Designing a minibinder against a DUF6471 domain-containing protein

The site on this target, a DUF6471 domain-containing protein from Pseudomonadota, is a difficult one chemically. It is mostly lysine, arginine and asparagine, with little hydrophobic surface to bury. Water already satisfies these polar groups, so a binder has to offer them partners at least as good.

Target sequence: MAAKGKDWKAKVKGTLKAELKRQGLSYADLAERLSAIGVKDNELNIKNKINRGTFTAIFLFQCLEAIGCRTIHLENL

Starting design, a 90-residue minibinder: SLEEDFDKFYKERKERVENFYKAGKSDEEILDVIRDIADEFLKKRFGKDYDYNQPTEEESKIQYFANEKVIEIAEKYIDKGKLEKILDNN

A model of the two together, with the target as the first chain:
Amino acid sequence: MAAKGKDWKAKVKGTLKAELKRQGLSYADLAERLSAIGVKDNELNIKNKINRGTFTAIFLFQCLEAIGCRTIHLENL
Amino acid sequence: SLEEDFDKFYKERKERVENFYKAGKSDEEILDVIRDIADEFLKKRFGKDYDYNQPTEEESKIQYFANEKVIEIAEKYIDKGKLEKILDNN
């Protein structure tokens, strides 16, 4: 029997990565914007956190705020 | 030293990674078990209140070190090209 479920880690990181790509932002750019809003961390840590896909909703909202993204569309998952 | 502490910690837990590799687990699964070990190292060093997502400045520096070690270890099991893609290095 094969169980099929959605890969929520892939969906979550994919949503954030797609928005970075749409805006043409590197992880270095994101790190700089996060620092500007008081979220201080380095590019490697941020990149790994995103690509791991287990980041908190708090981190996600920090990223969206930092890059000026005001909406996400869940139907595109 | 920090590196000696990590290397000893990892050596005691390396079997977990080897077992995944021998079992034919995916590159991402192998990377994830290595990351789990690094998380355990950080939690042991900083205690229960360590939050991977919201590190202090000092924790961030040690997290950076641990992330570098994860990559170094992963290169022993995962093709470099595939690893770079998984890590989104481009």
């Amino acid at each position: 029997m094969a169980a099929k479920g959605k890969d929520w880690k892939a969906k979550v990181k994919g949503t954030l990565k797609a928005e970075l790509k749409r805006q043409g932002l590197s992880y270095a750019d994101l790190a700089e914007r996060l620092s500007a809003i008081g979220v201080k961390d380095n590019e490697l840590n941020i990149k790994n956190k995103i690509n791991r896909g287990t980041f908190t909703a708090i981190f996600l909202f920090q990223c969206l705020e930092a890059i000026g993204c005001r909406t996400i569309h869940l139907e595109n998952l | 030293s920090l590196e000696e502490d990590f290397d000893k910690f990892y050596k005691e837990r390396k079997e977990r990674v080897e077992n995944f590799y021998k079992a034919g687990k995916s590159d991402e699964e192998i990377l994830d078990v290595i990351r789990d070990i690094a998380d355990e190292f950080l939690k042991k060093r900083f205690g229960k209140d360590y939050d991977y997502n919201q590190p202090t400045e000092e924790e961030s520096k040690i997290q950076y070190f641990a992330n570098e070690k994860v990559i170094e270890i992963a290169e022993k099991y995962i093709d470099k090209g595939k690893l770079e893609k998984i890590l989104d290095n481009n």

All structures and effects on binding described here are computed predictions, not laboratory measurements.

At the start, the binder's helix 2 faces target K9 and R52, and the loop after it lies against target K49 and T56. Helix 3 runs across target D41, N42, L44, N45 and N48, and the binder's C-terminal end reaches target K17, Y27, K47 and N51. Every swap is in the binder, and each mutant is built from and compared with the working design, the best one so far.

Mutant 1. N67→R with L87→I gives a far poorer predicted binder. In the starting design, binder N67 on helix 3 fits against target L44 and N48 and hydrogen bonds to N45, while binder L87 on helix 4 bonds to target N51 through its backbone. The mutant cannot be placed reliably on the target. A long, positive arginine is plausibly a bad replacement for a compact amide on this basic surface, but the swaps cannot be judged separately.

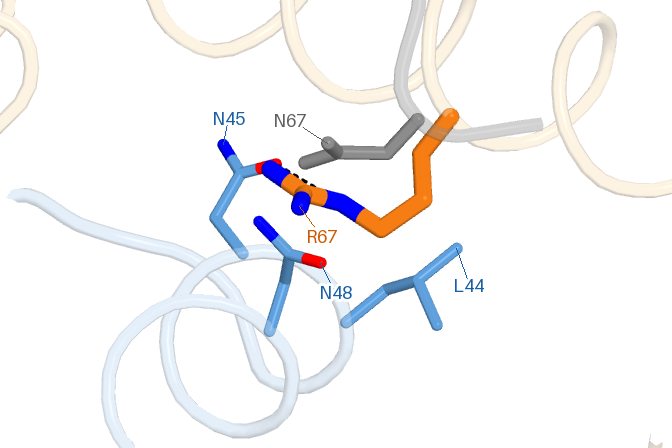
N67→R beside target L44, N45 and N48, with the old side chain in gray, the new one in orange and target residues in blue. Throughout, dashed lines are the polar contacts of just the one model drawn; the discussion ignores those that don't recur across predictions.

Mutant 2. With Y52→D, predicted affinity is lower. The binder's loop tyrosine rests against target K49 and R52, whereas the aspartate keeps only a backbone hydrogen bond to K49. Neighboring binder N53 loses its own bond to that lysine, although binder R35 gains one to target N48. The new acid forms no salt bridge here, so it seems to give up the ring's packing for little return.

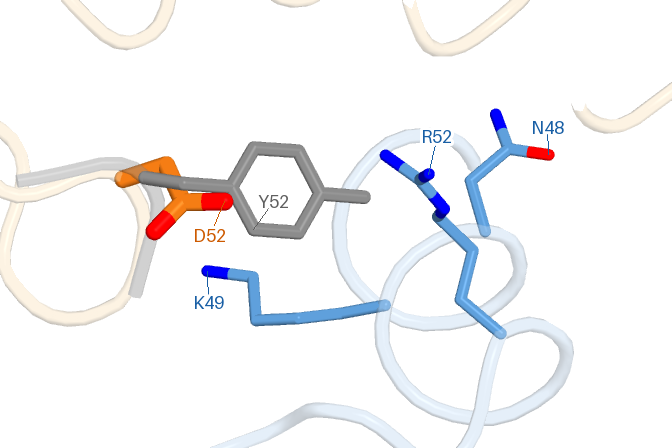
Y52→D with target N48, K49 and R52.

Mutant 3. D39→M makes the design far less likely to bind, by the model. Binder D39, on helix 2, forms a salt bridge with target R52, and with methionine there no dependable complex emerges. Binder R35 also sits close to that arginine, so removing the acid may leave the repulsion between them less well offset.

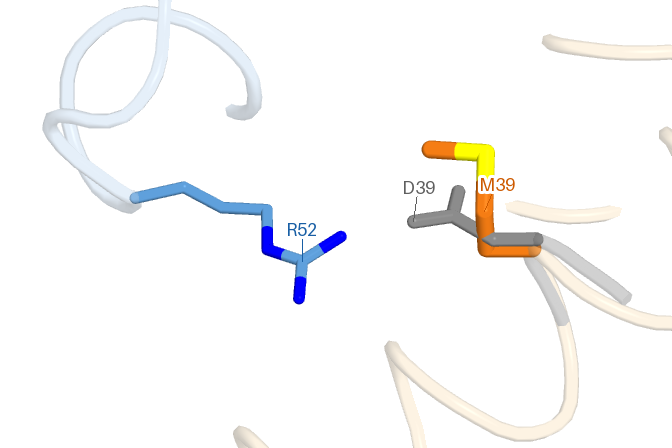
D39→M with target R52.

Mutant 4. The swaps are P55→K and Y64→L, and predicted affinity is much lower. Binder P55, in the loop, only grazes target D41 and K49, while binder Y64 on helix 3 covers target N42 and L44. The mutant's position on the target is uncertain. Lysine frees a constrained backbone and adds positive charge near K49, and leucine offers less surface than a ring, so either could be responsible.

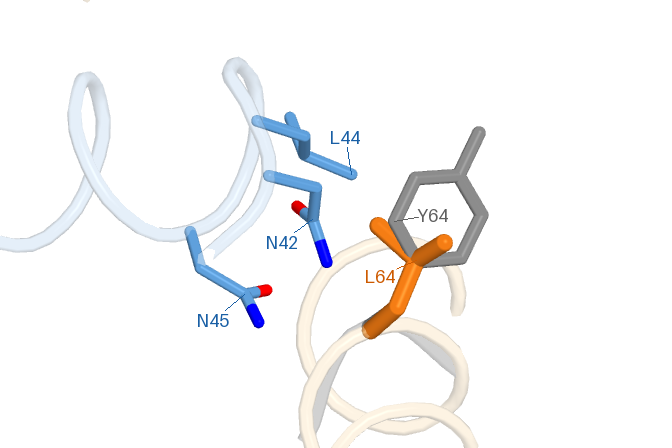
Y64→L with target N42, L44 and N45, the mutant laid onto the earlier design's pose.

Mutant 5. I71→E yields a better predicted binder. The isoleucine on helix 3 hardly reaches target L44, but the glutamate forms a salt bridge with target K47 and a hydrogen bond to N48. Some contacts lapse, including binder E68 against target L44 and the bond from binder L87 to target N51. Turning an underused hydrophobic side chain into a partner for these polar groups appears to outweigh the losses. This mutant becomes the working design.

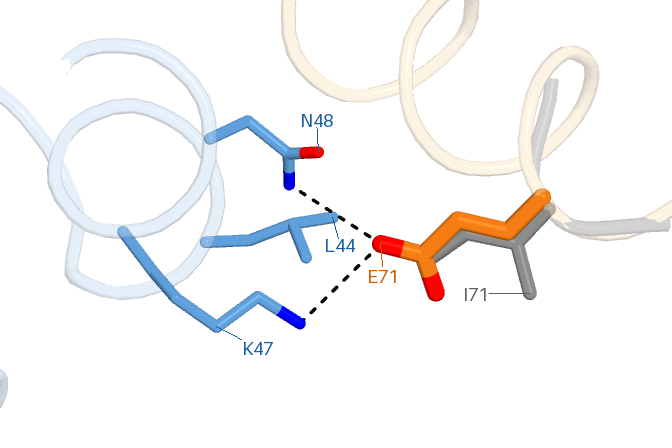
I71→E with target L44, K47 and N48.

Mutant 6. Combining Y52→W, S60→T and D88→N leaves the design much less likely to bind, by the model. Binder Y52 lies against target K49 and R52, binder S60 on helix 3 hydrogen bonds to target D41, N42 and N45, and binder D88 in the tail pairs with target K17 and Y27. No trustworthy arrangement is found for the mutant. The swaps look conservative, yet they enlarge a ring, add a branch amid hydrogen bonds and remove a salt bridge's charge. Which matters most is unresolved.

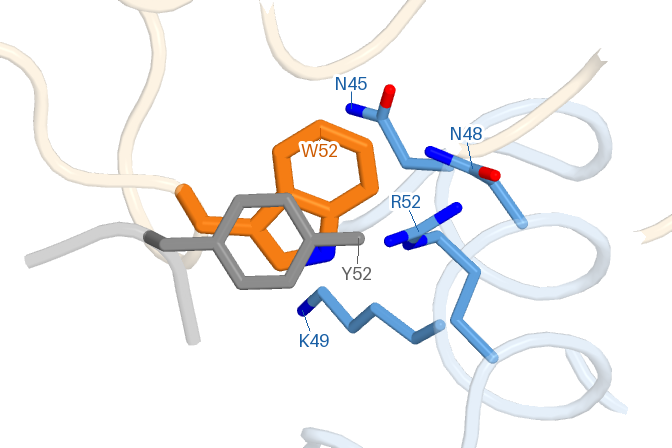
Y52→W with target N45, N48, K49 and R52.

Mutant 7. For D39→M with N53→F, predicted affinity is far lower. Besides the salt bridge from binder D39 to target R52, this removes the amide of binder N53, which sits against target F55 and T56 and bonds to the latter's backbone. Phenylalanine cannot supply that bond. The model settles on no clear complex, and since D39→M does similar damage alone in mutant 3, little can be concluded about the phenylalanine.

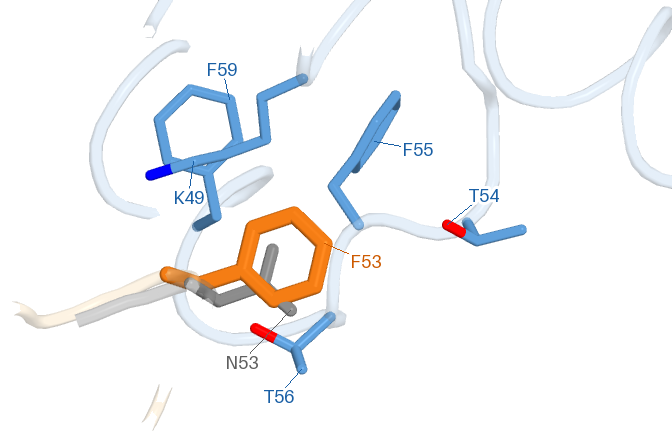
N53→F with target K49, T54, F55, T56 and F59, the mutant laid onto the earlier design's pose.

Mutant 8. D39→E, Q63→D and N89→E together make a much poorer predicted binder. In the working design, binder D39 pairs with target R52, Q63 on helix 3 leans on target N45, and N89 in the tail bonds to target K47. The mutant has no credible placement, so its contacts cannot explain the result. Extra negative charge is evidently not enough on this basic target, and reach and position probably matter too.

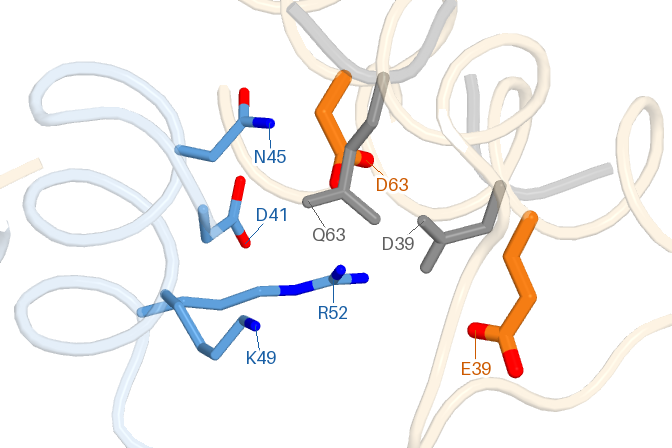
Q63→D and D39→E with target D41, N45, K49 and R52, the mutant laid onto the earlier design's pose.

Mutant 9. D39→M, now alone in the design carrying E71, is far less likely to bind, by the model. As in mutant 3, the acid facing target R52 is gone, binder R35 remains, and the complex is poorly defined. The salt bridge from binder E71 to target K47 apparently cannot compensate.

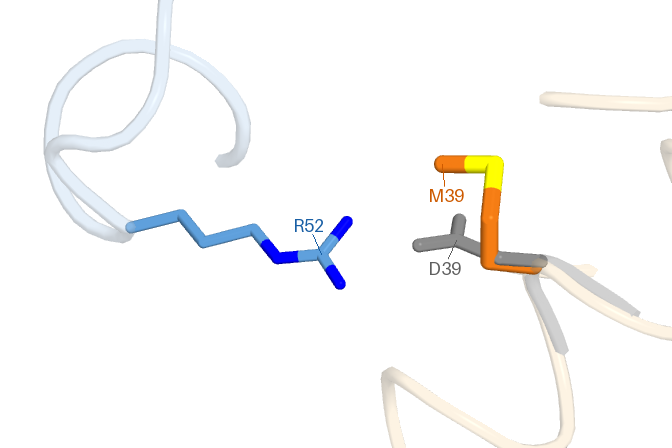
D39→M with target R52, the mutant laid onto the earlier design's pose.

Mutant 10. With Y21→I and N89→D, predicted affinity is about the same. Binder position 21, on helix 1, has no consistent target contact with either side chain. At position 89, a hydrogen bond to target K47 becomes a salt bridge, but binder D88 loses its bridge to target K17. The tail may simply be trading one charge pair for another, and the swaps are not kept.

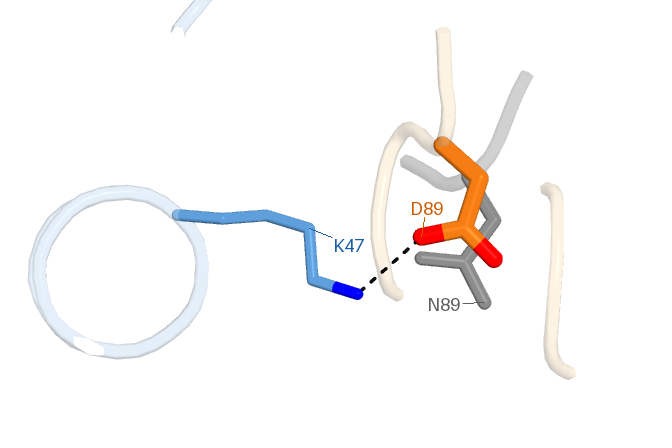
N89→D with target K47.

Mutant 11. Pairing N53→E with S60→Y produces a far poorer predicted binder. Binder N53 bonds to the backbone of target T56, and binder S60 nests among target D41, N42 and N45. The prediction offers no reliable view of the mutant complex. Tyrosine may be too large for the serine's space, and glutamate lacks asparagine's hydrogen-bond donor, but neither is tested alone.

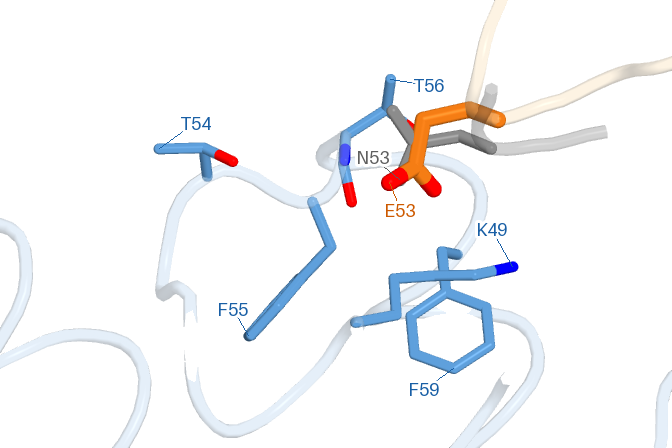
N53→E with target K49, T54, F55, T56 and F59.

Mutant 12. After S60→L, Y64→I and D88→E, predicted affinity is much lower. Binder L60 touches target D41 and N45 but makes none of the serine's hydrogen bonds. Binder I64 keeps contact with target N42 while losing L44 and the backbone bond to N45. Binder E88 only brushes target Y27 and no longer pairs with K17. Stripping polar partners from both helix 3 and the tail is a likely cause, though the blame cannot be divided.

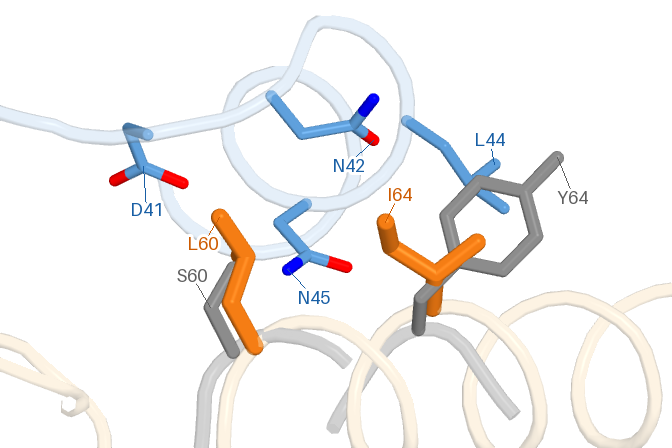
S60→L and Y64→I with target D41, N42, L44 and N45.

Mutant 13. R35→Y with D39→M is about as likely to bind as the working design, by the model. On helix 2, tyrosine replaces the positive charge next to target R52, lies against that arginine and hydrogen bonds to target N48. Binder M39 also rests on target R52. Mutant 9 differs only in keeping R35, so the tyrosine is what makes methionine tolerable here, perhaps because the acid matters less once the repulsion is gone. The working design stays unchanged.

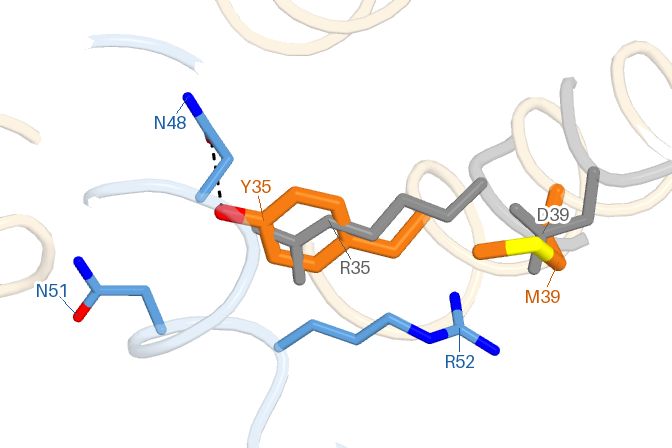
R35→Y and D39→M with target N48, N51 and R52.

Mutant 14. With R35→Y and Y52→D, predicted affinity is higher. Binder Y35 bonds to target N48 and spreads across N48, N51 and R52, while binder D39 keeps its salt bridge and draws closer to target R52. Binder D52 again makes just a backbone bond to target K49. Since Y52→D is unfavorable in mutant 2, the new ring may take over the old one's packing against the arginine. That is an inference, as R35→Y is never tried alone. Both swaps join E71 in the working design.

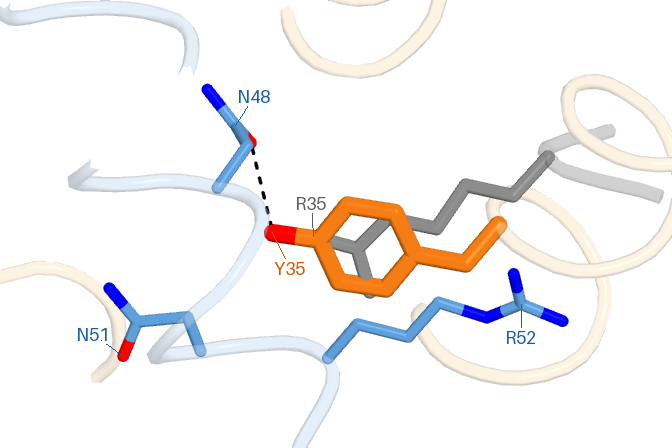
R35→Y with target N48, N51 and R52.

Mutant 15. N53→L plus L87→D is a poorer predicted binder. Leucine at binder position 53 loses the asparagine's hold on target T56. Binder D87 gives up the leucine's contacts with target Y27 and N51 and forms a salt bridge with target K21 instead. The whole binder shifts, bringing its E28 to target K13 but also near the like-charged D7, and breaking the bridge from binder D36 to target R52. The new charge pairs do not seem to repay the disruption.

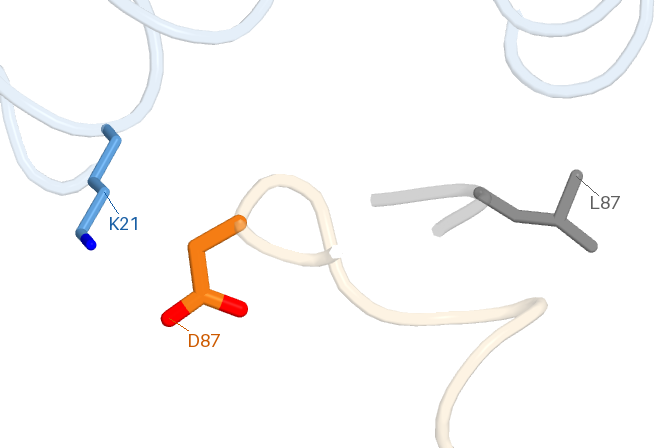
L87→D with target K21, the old binder laid onto the new pose.

Mutant 16. D39→M, E68→M and D79→G make the design more likely to bind, by the model. Binder M39 is only in light contact with target R52, and binder D36 loses its bridge to that arginine, but binder D52 now supplies one and also lies against target K49. On helix 3, M68 settles onto target L44, which the glutamate scarcely reached. Position 79, in a loop, stays clear of the target. Better cover for the leucine and a replacement partner for the arginine could explain the gain, though no swap is isolated. The working design takes all three.

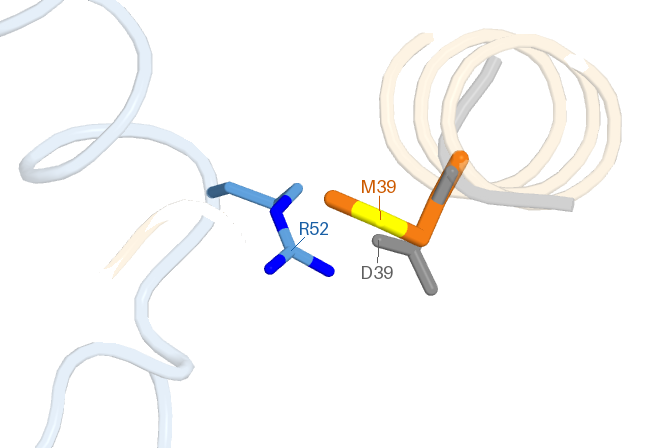
D39→M with target R52.

Mutant 17. With Q54→E, Y64→A and E71→S, predicted affinity is far lower. Binder position 54, in the loop, loses only faint contact with target I58 and Q62. Binder A64 keeps the backbone bond to target N45 but no longer covers N42 and L44, and binder S71 reaches neither target K47 nor N48. Shortening these helix 3 side chains is the probable cause, consistent with the value of E71 in mutant 5.

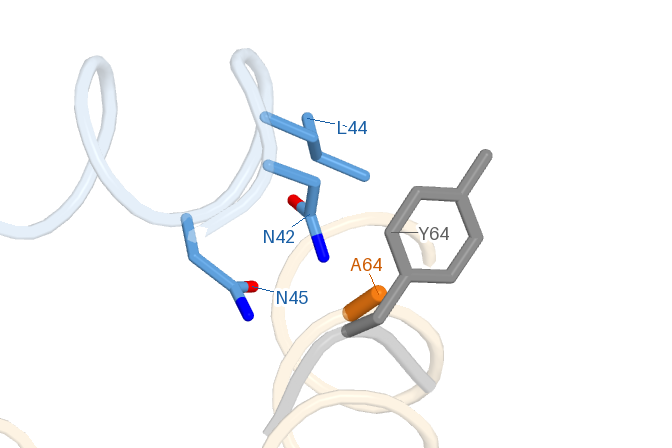
Y64→A with target N42, L44 and N45.

Mutant 18. D52→Y and Y64→E give a poorer predicted binder. The restored binder Y52 touches target K49 but lacks the aspartate's backbone bond to it and salt bridge to target R52, although binder D36 regains its own bridge. Binder E64 retains the tyrosine's contacts and adds a hydrogen bond to target N42, so its contacts do not explain the decline. Losing D52, or placing a charge against target L44, may be responsible.

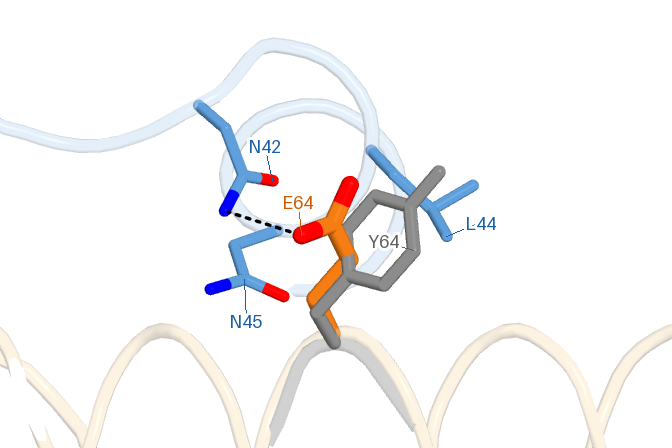
Y64→E with target N42, L44 and N45.

The best design overall is mutant 16, carrying R35→Y, D39→M, Y52→D, E68→M, I71→E and D79→G. It is a far better predicted binder than the starting design, and its interface is modelled with confidence.

Final sequence: SLEEDFDKFYKERKERVENFYKAGKSDEEILDVIYDIAMEFLKKRFGKDYDDNQPTEEESKIQYFANMKVEEIAEKYIGKGKLEKILDNN

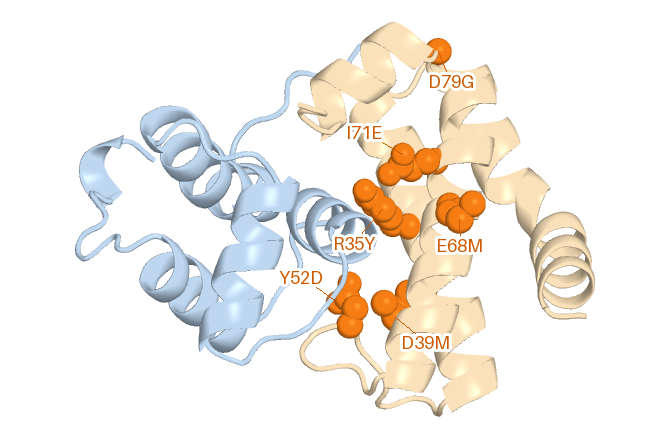
The whole final complex, with the target in pale blue, the binder in pale orange and the side chains that differ from the start as orange spheres.

The predictions favor a binder whose helix 3 matches the target group by group. The clearest evidence is for glutamate at binder position 71, long enough to reach target K47 and N48. They also favor small polar S60 and N67 around target N45, with aromatic Y64 and hydrophobic M68 over target L44, although these positions were only changed alongside others.

Around target R52, the predictions favor a neutral ring at binder position 35 together with a nearby acid, supplied in the best design by binder D52. Binder positions 35, 39 and 52 are best chosen as a set, because the effect of a swap at one appears to depend on the others. At the edges, the favored design keeps binder D32 for target K9, N53 for target T56, L87 for target K47 and N51, and D88 for target K17.

The predictions argue against removing binder D39 while R35 remains, enlarging S60, replacing N53 or trimming Y64, with the last three resting on combined swaps. Added acids are favored only where they reach a partner without displacing a contact that already works.